# Covering the loops of a bacterial DUF3088 protein

The surface our binder covers is made mostly of loops, with a little strand and helix at the margins. It offers acidic side chains, arginines, a few nonpolar spots and exposed backbone groups. It belongs to a bacterial DUF3088 domain-containing protein, and we approach it with a helical minibinder of 91 residues.

The target: MTKDKLFLLKPDFMDGTEGPFYCPESAPIEGLLSYYPKLREELEVSYLDFPRPRQAISAEIGAENQGMPVLVLKTGGNLPEGVLAGEALGKKFISGDKEICRYLSEVYGIGRAHP

The starting binder: SEKVRELLRRAEEIFERLEKVVEIDEELEERIEEIANRYAKNVDIEQLEFDVNQAEAIVKKLEKGQLVTRDDLDYAFSIAGVARKLEEMLQ

In silico complex, binder last:
């Protein structure tokens, strides 16, 4: 694996019979992809459906780690100081909009979130 | 069924564990009830077992101080809330 893999929830998903919804944690990251289009060239971006099980995530980091959004780190990637990551199946992953956006700022050199 | 009752007992235990590690405010409480009502209308036993196992994995992360997404948090509470909702309906 030569690119970090970013998993985002598809917008307009249904939760049972209710919806459509968008994921409030995926949307800010989608915004960064819009602000910094080169991120789509440097990342492998995948959009998944809402229901669990989510096979694509399970295959990368195991069935216990299906929360979205998630960034699965490429082999040999360095984790910046202070960025919280999980680990499963020999891979590190970063969960949630705030930590993912922090990682993108530090590793991919985009702007930082205003405090 | 006996399996359903055991799964609901596990879900209730998970809810108690979640309450210890996550503060429930009025907004979260309203979301939990809404999600649980939607889930209860569509549950099947194989999906319930998977969902309870998933919710247990999530609460274990929280108890270890690991970060979880809002997606995980909402999911865990919805599964745990289903147990209380179904118990209320059975009474």
């Amino acid at each position: 694996m030569t690119k970090d893999k970013l998993f985002l929830l598809k917008p307009d998903f249904m939760d049972g019979t209710e919806g459509p919804f968008y994921c409030p944690e995926s949307a800010p990251i989608e915004g960064l992809l819009s602000y910094y289009p080169k991120l789509r060239e440097e990342l492998e971006v995948s959009y998944l459906d809402f229901p669990r099980p989510r096979q694509a995530i399970s295959a990368e980091i195991g069935a216990e780690n299906q929360g979205m959004p998630v960034l699965v780190l490429k082999t040999g990637g360095n984790l910046p100081e202070g960025v919280l990551a999980g680990e499963a199946l020999g891979k590190k992953f970063i969960s949630g909009d705030k930590e993912i956006c922090r990682y993108l700022s530090e590793v991919y050199g985009i702007g930082r979130a205003h405090p | 069924s006996e399996k359903v009752r055991e799964l609901l007992r596990r879900a209730e235990e998970i809810f108690e564990r979640l309450e210890k590690v996550v503060e429930i405010d009025e907004e979260l409480e309203e979301r939990i009830e809404e999600i649980a009502n939607r889930y209860a209308k569509n549950v099947d036993i194989e999906q319930l077992e998977f969902d309870v196992n998933q919710a247990e994995a999530i609460v274990k992360k929280l108890e270890k101080g690991q970060l979880v997404t809002r997606d995980d948090l909402d999911y865990a509470f919805s599964i745990a809330g289903v147990a209380r909702k179904l118990e209320e309906m059975l009474q």

Every effect on binding described here comes from predicted structures, and none from a laboratory experiment.

At the outset, the binder's fourth helix sets Asp71 and Asp72 against target Arg52, its third helix runs past target residues 63 to 65, and its second reaches target Asp15 and Glu18. Each step changes the best design so far, which we call the parent.

## Step 1: R38Y+F50S

With R38Y+F50S, the modelled interaction gets much weaker, and no reliable pose emerges. In the parent, binder Arg38 forms a salt bridge with target Asp15, and binder Phe50 lies against target Arg52 and Pro53. Tyrosine lacks the charge and serine lacks the ring, so either loss could matter.

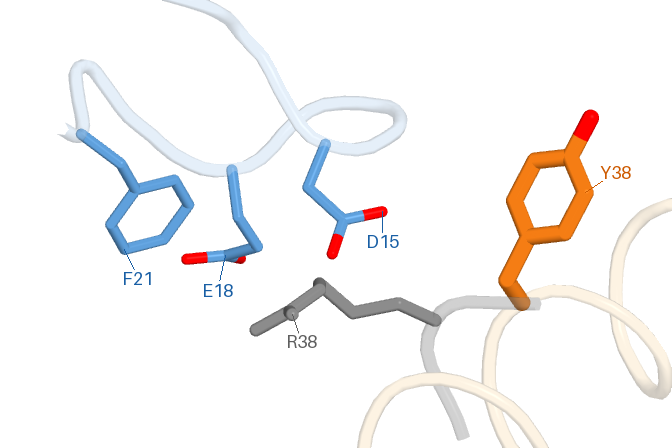
R38Y overlaid on the parent's pose near target Asp15, Glu18 and Phe21, with the old side chain gray, the new one orange and target residues blue. Dashes in these pictures mark polar contacts in a single prediction; the discussion ignores those that don't recur across predictions.

## Step 2: L67I+D71P+D72P+Y75F

L67I+D71P+D72P+Y75F greatly weakens the modelled interaction, leaving the binder's placement uncertain. Both binder aspartates pair with target Arg52, and they hydrogen-bond to the backbone at target Met68 and Gly67. Prolines can do neither job and may distort the fourth helix, making them likelier culprits than the two mild changes.

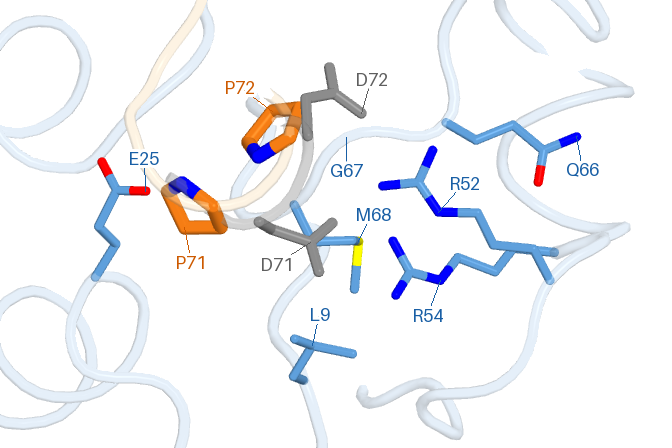
D71P and D72P overlaid on the parent's pose, near target Arg52, Arg54, Gly67 and Met68.

## Step 3: F50I+I58S+R70M+D71Y

After F50I+I58S+R70M+D71Y, the modelled interaction is far weaker, again without a trustworthy pose. Tyrosine at binder position 71 cannot keep the salt bridges to target Arg52 and Arg54, and methionine at 70 removes a positive charge beside target Glu25. Both are plausible costs, though four changes cannot be untangled here.

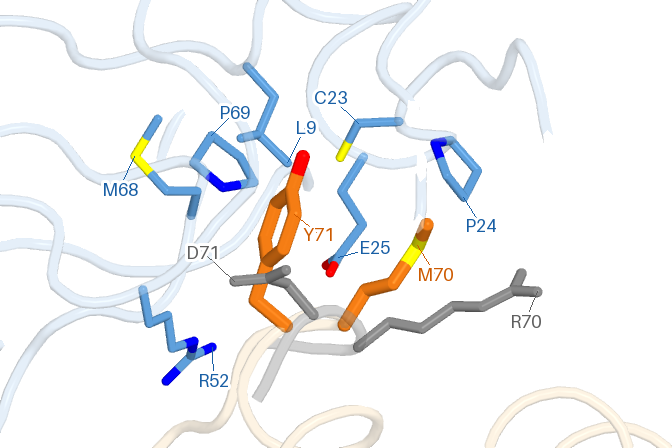
D71Y and R70M overlaid on the parent's pose, near target Pro24, Glu25, Arg52 and Met68.

## Step 4: F50L+K61E+R70N+Y75E

F50L+K61E+R70N+Y75E makes the modelled interaction much weaker, and the complex is unresolved. Binder Lys61 donates hydrogen bonds to target Asn65 and the backbone of Glu64, which a glutamate side chain cannot do. The binder also gives up both rings flanking target Arg52 and the long side chain resting on target Pro24.

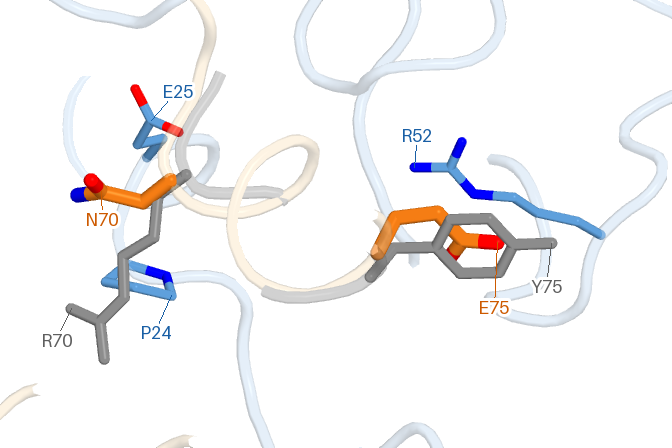
R70N and Y75E overlaid on the parent's pose, near target Pro24, Glu25 and Arg52.

## Step 5: R38K+K61Y+D71W

For R38K+K61Y+D71W, we get a far weaker modelled interaction and no dependable pose. Lysine keeps the charge at binder position 38. The more probable trouble is the arrival of bulky rings where binder Lys61 and Asp71 make polar contacts with the target's backbone.

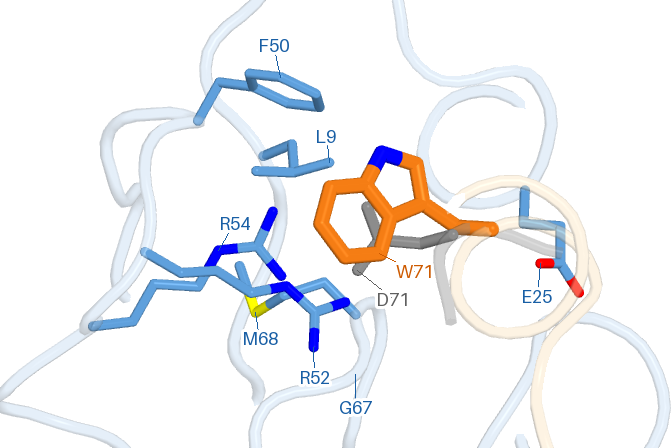
D71W overlaid on the parent's pose, near target Arg52, Arg54 and Met68.

## Step 6: R38T+F50Y+Q54A

R38T+F50Y+Q54A leaves the modelled interaction about the same, so the parent stays. Binder Thr38 still touches target Glu18 but loses the bridge to Asp15, and binder Ala54 loses a hydrogen bond to the backbone of target Ala63. Binder Tyr50 keeps its packing and adds a hydrogen bond to target Gln66. Either the gain offsets the losses, or none matters much.

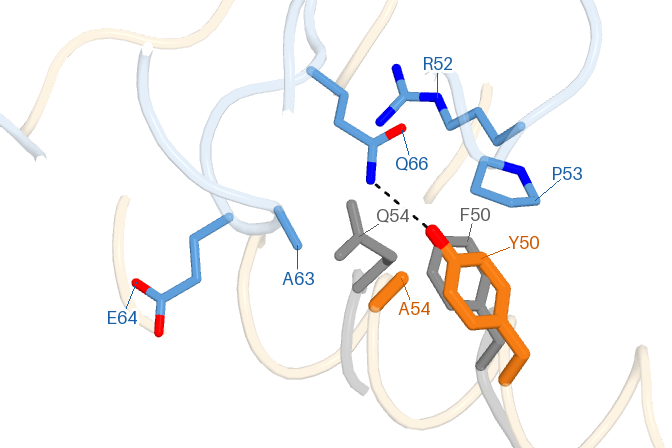
F50Y and Q54A near target Arg52, Pro53, Ala63 and Gln66.

## Step 7: A57Y+L67I+D72E

Under A57Y+L67I+D72E, the modelled interaction weakens sharply, with no credible placement. Binder Ala57 sits against target Glu64, where tyrosine may not fit. Glutamate at binder position 72 keeps the charge, but its extra carbon could make it hard to reach target Arg52 and the Gly67 backbone together.

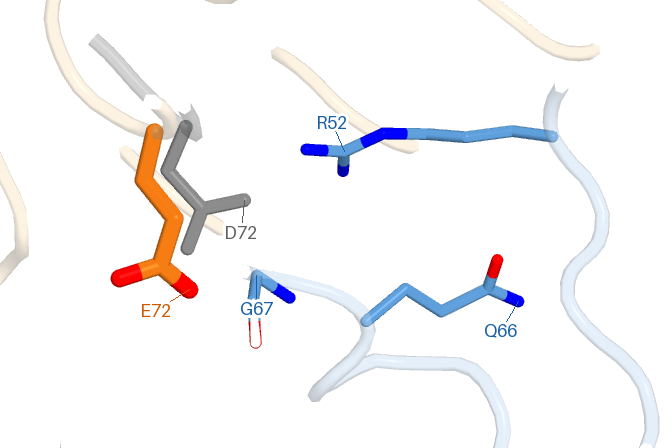
D72E overlaid on the parent's pose, near target Arg52, Gln66 and Gly67.

## Step 8: R38L+K61Q+T69V+D72K

R38L+K61Q+T69V+D72K yields a much weaker modelled interaction and an uncertain pose. Lysine at binder position 72 would face the like charge of target Arg52. Valine matches the shape of binder Thr69, which hydrogen-bonds to the target Met68 backbone, but has no hydroxyl. Two positive charges also disappear from binder positions 38 and 61.

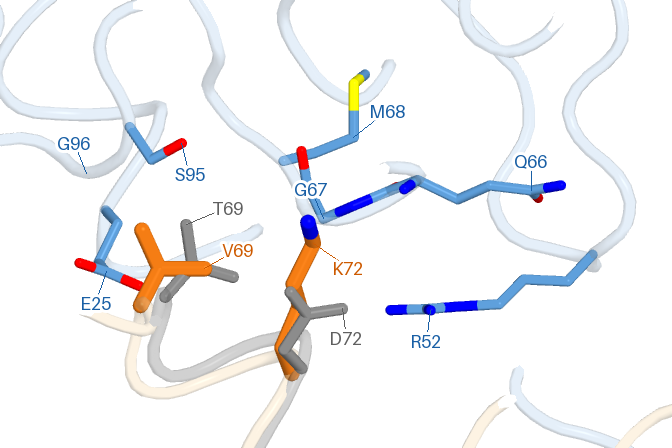
T69V and D72K overlaid on the parent's pose, near target Arg52, Gly67, Met68 and Ser95.

## Step 9: K61G+D72Q+Y75F

With K61G+D72Q+Y75F, the modelled interaction becomes far weaker and the pose is unsettled. Glycine removes the side chain that binder Lys61 offers target Glu64 and Asn65, and may loosen the third helix. Neutral glutamine cannot replace binder Asp72 in a salt bridge with target Arg52.

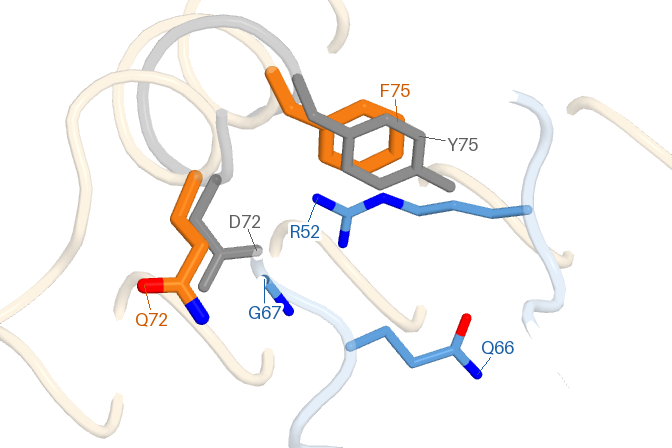
D72Q and Y75F overlaid on the parent's pose, near target Arg52, Gln66 and Gly67.

## Step 10: R70Y+D72E

R70Y+D72E weakens the modelled interaction greatly, without a convincing pose. In the parent, binder Arg70 lies along target Pro24 and Glu25, and a rigid, neutral ring may suit that spot poorly. D72E also appears in step 7, which raises the suspicion that length matters alongside charge.

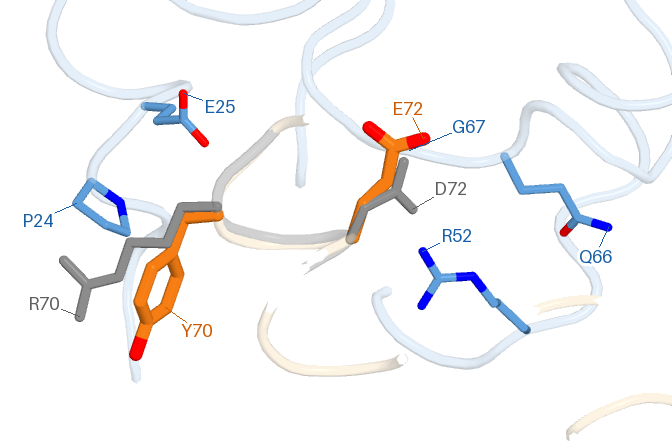
D72E and R70Y near target Pro24, Glu25, Arg52 and Gly67.

## Step 11: N42H+D51H+L67R+Y75F

With N42H+D51H+L67R+Y75F, the modelled interaction gets much stronger, and this becomes the parent. Two binder positions without steady contacts now join in: His42 rests on target Gly16 and Thr17, and His51 hydrogen-bonds to the backbone of target Arg52. Binder Arg67 trades leucine's packing on target Leu84 and Glu99 for a hydrogen bond to the Ser95 backbone.

Binder Phe75 stays against target Arg52, so Y75F alone probably does not explain steps 2 and 9. Binder Gln54 also gains a hydrogen bond to that arginine, and binder Glu34 no longer sits near the like charge of target Glu18. The credit belongs to the four changes as a group.

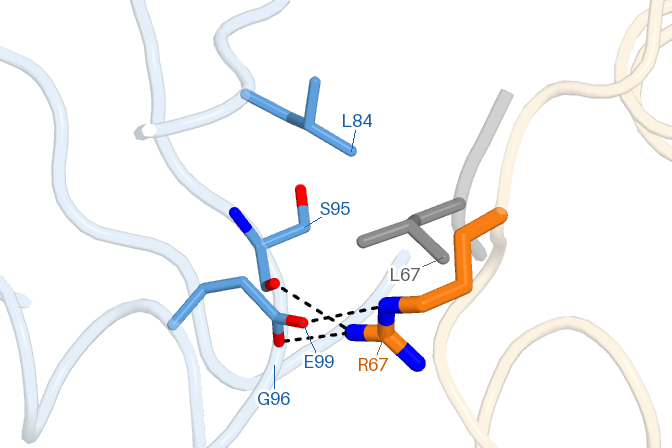
L67R near target Leu84, Ser95, Gly96 and Glu99.

## Step 12: A57E+T69L+D71E

A57E+T69L+D71E makes the modelled interaction much weaker. Binder Glu71 keeps both salt bridges but no longer packs against target Met68, and neighbouring Asp72 loses its hydrogen bond to target Gly67. Binder Leu69 now touches that glycine, while binder Glu57 puts an acid against target Glu64. Crowding and repulsion are both reasonable explanations.

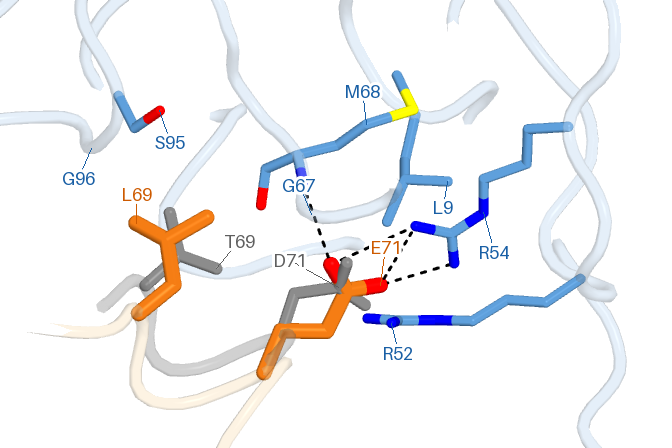
D71E and T69L near target Arg52, Arg54, Gly67 and Met68.

## Step 13: E26P+Q47L+F50E

E26P+Q47L+F50E makes the modelled interaction stronger, and all three changes carry forward. Binder Leu47 settles on target Pro53, which glutamine only grazes, a natural nonpolar pairing. Binder Glu50 keeps contact with that proline but leaves target Arg52, against which binder His51 now packs. Evidently position 50 need not be aromatic. Binder Pro26 makes no steady target contact, so its part is unclear.

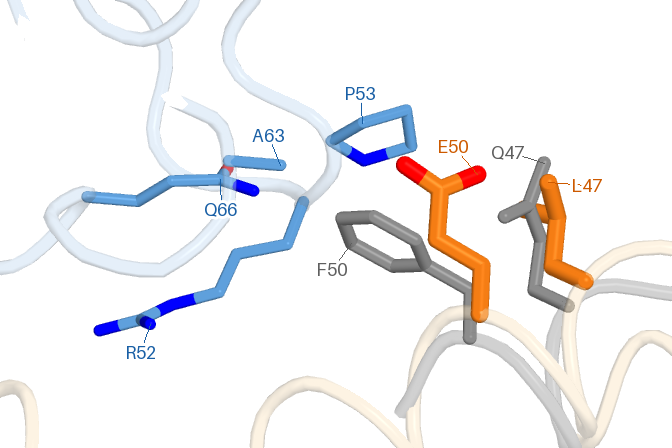
F50E and Q47L near target Arg52, Pro53 and Gln66.

## Step 14: A57L+I58V+F75Y

After A57L+I58V+F75Y, the modelled interaction is far weaker. Binder Leu57 still meets target Glu64, Tyr75 still meets target Arg52, and Val58 gives up only a marginal contact. Further away, however, binder His51 lets go of target Arg52 and His42 leaves target Thr17. Perhaps the bulkier residue at 57 nudges the binder out of position.

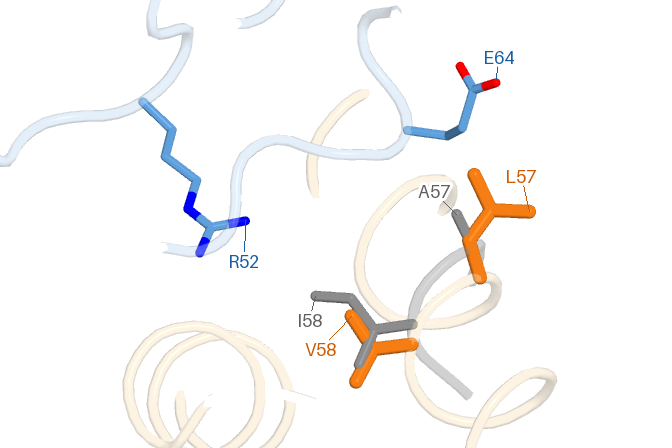
A57L and I58V near target Arg52 and Glu64.

## Step 15: L47T+R70K

The modelled interaction gets weaker with L47T+R70K. Binder Lys70 keeps the backbone hydrogen bond to target Glu25 and touches Pro24, whereas the smaller Thr47 loses target Pro53. Binder His42 and His51 lose their packing too. The contacts point toward position 47, although neither change is tested alone.

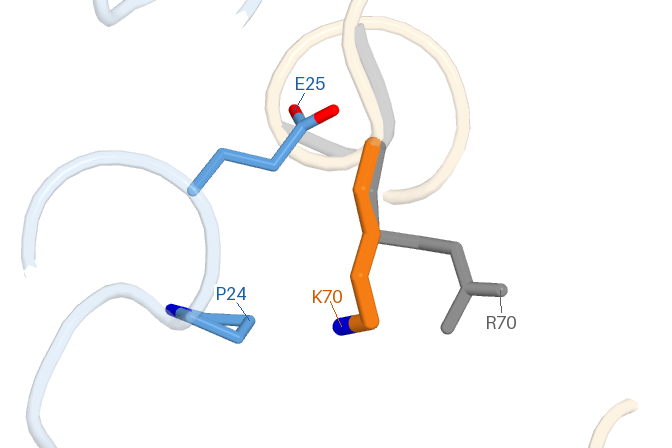
R70K near target Pro24 and Glu25.

## Step 16: K61L+T69L+D71W

K61L+T69L+D71W leaves a much weaker modelled interaction, with no reliable pose. Three polar binder side chains turn hydrophobic, giving up the hydrogen bonds from Lys61 and the salt bridges from Asp71 to target Arg52 and Arg54. The improved parent apparently cannot absorb that.

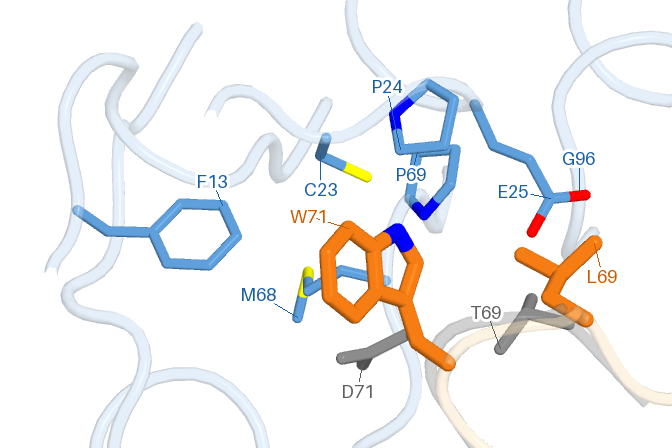
D71W and T69L overlaid on the parent's pose, near target Pro24, Glu25, Met68 and Gly96.

## Step 17: H51W+I58W+R67Y

With H51W+I58W+R67Y, the modelled interaction weakens greatly. Binder Tyr67 spreads over target Ser95, Gly96 and Glu99, but loses arginine's hydrogen bond to Ser95 and a salt bridge to Glu99 seen in the parent. Binder Trp51 keeps its hydrogen bond to target Arg52 without the packing, and Trp58 only brushes target Glu64. The larger rings seem a poor exchange.

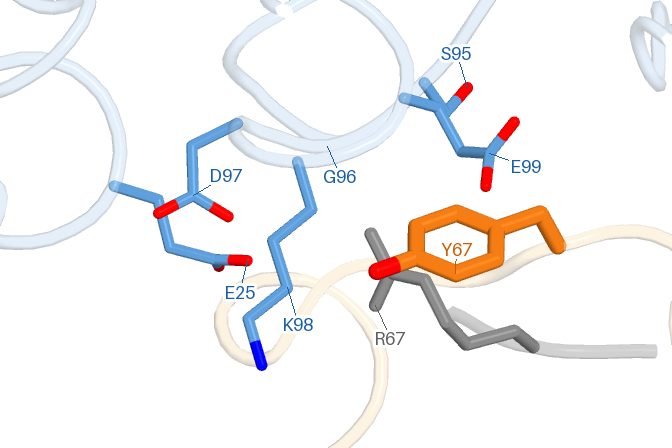
R67Y near target Ser95, Gly96 and Glu99.

## Step 18: Q54I+I79V

Q54I+I79V gives a stronger modelled interaction and becomes the parent. Binder position 54 shifts its contact from target Glu64 to target Arg52, whose carbon chain offers isoleucine a nonpolar surface. Binder position 79 has no steady target contact before or after, so Ile54 is the likelier contributor, though an effect within the binder remains possible.

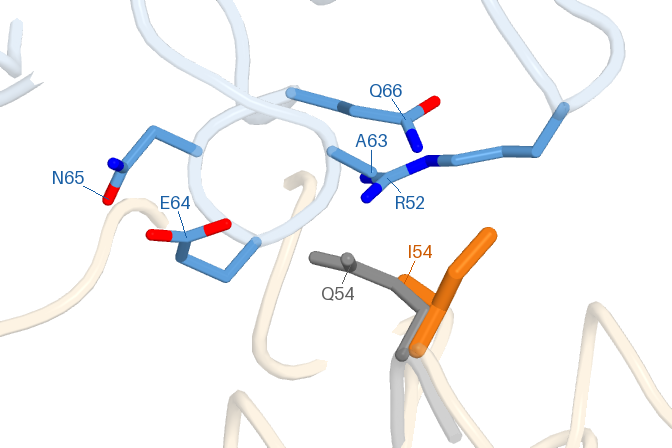
Q54I near target Arg52, Ala63 and Glu64.

## Step 19: E50Q+I58F+K61Q

E50Q+I58F+K61Q makes the modelled interaction far weaker. Binder Gln61 touches target Glu64 but loses both of lysine's hydrogen bonds. Binder Gln50 and Phe58 only skim the target, and His42 leaves target Gly16 and Thr17. New contacts elsewhere, including binder Ile54 on target Pro53, apparently fail to compensate.

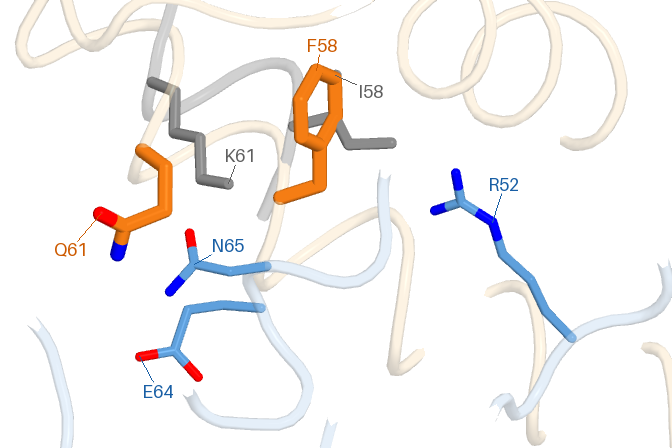
K61Q and I58F near target Arg52, Glu64 and Asn65.

## What this target wants

The best design comes from step 18 and includes the changes from steps 11 and 13. Its modelled interaction is much stronger than the starting binder's, with a confidently predicted interface.

Its sequence: SEKVRELLRRAEEIFERLEKVVEIDPELEERIEEIANRYAKHVDIELLEEHVNIAEAIVKKLEKGQRVTRDDLDFAFSVAGVARKLEEMLQ

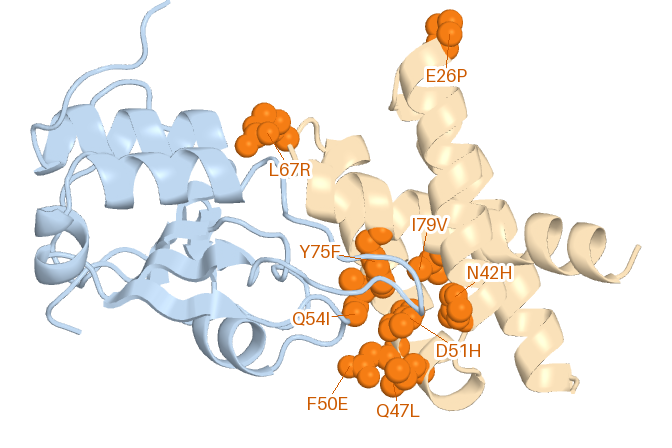
The final complex, with the target pale blue, the binder pale orange and side chains that differ from the start as orange spheres.

The predictions favor a binder built around target Arg52. Short acids at binder positions 71 and 72 pair with it and hold the target's backbone, while His51, Ile54 and Phe75 pack against it. Binder Glu50 rests on target Pro53. Leu47 belongs to a favored set, though its contact with that proline is not steady in the final model.

Around this centre, the predictions favor binder Lys61 and Arg67 as hydrogen-bond donors to the target's backbone, His42 on target Gly16 and Thr17, and Arg70 along target Pro24 and Glu25. Compact side chains suit binder positions 57 and 69. Binder Arg38 pairs with target Asp15 and Glu18, but appears more replaceable.

Every variant altering binder Ala57, Ile58, Lys61, Thr69, Arg70, Asp71 or Asp72 has a weaker modelled interaction, always alongside other changes. With that caveat, the predictions favor keeping them, and avoiding longer acids at 71 and 72, added bulk at 57 and 69, and aromatic rings in place of the charged anchors.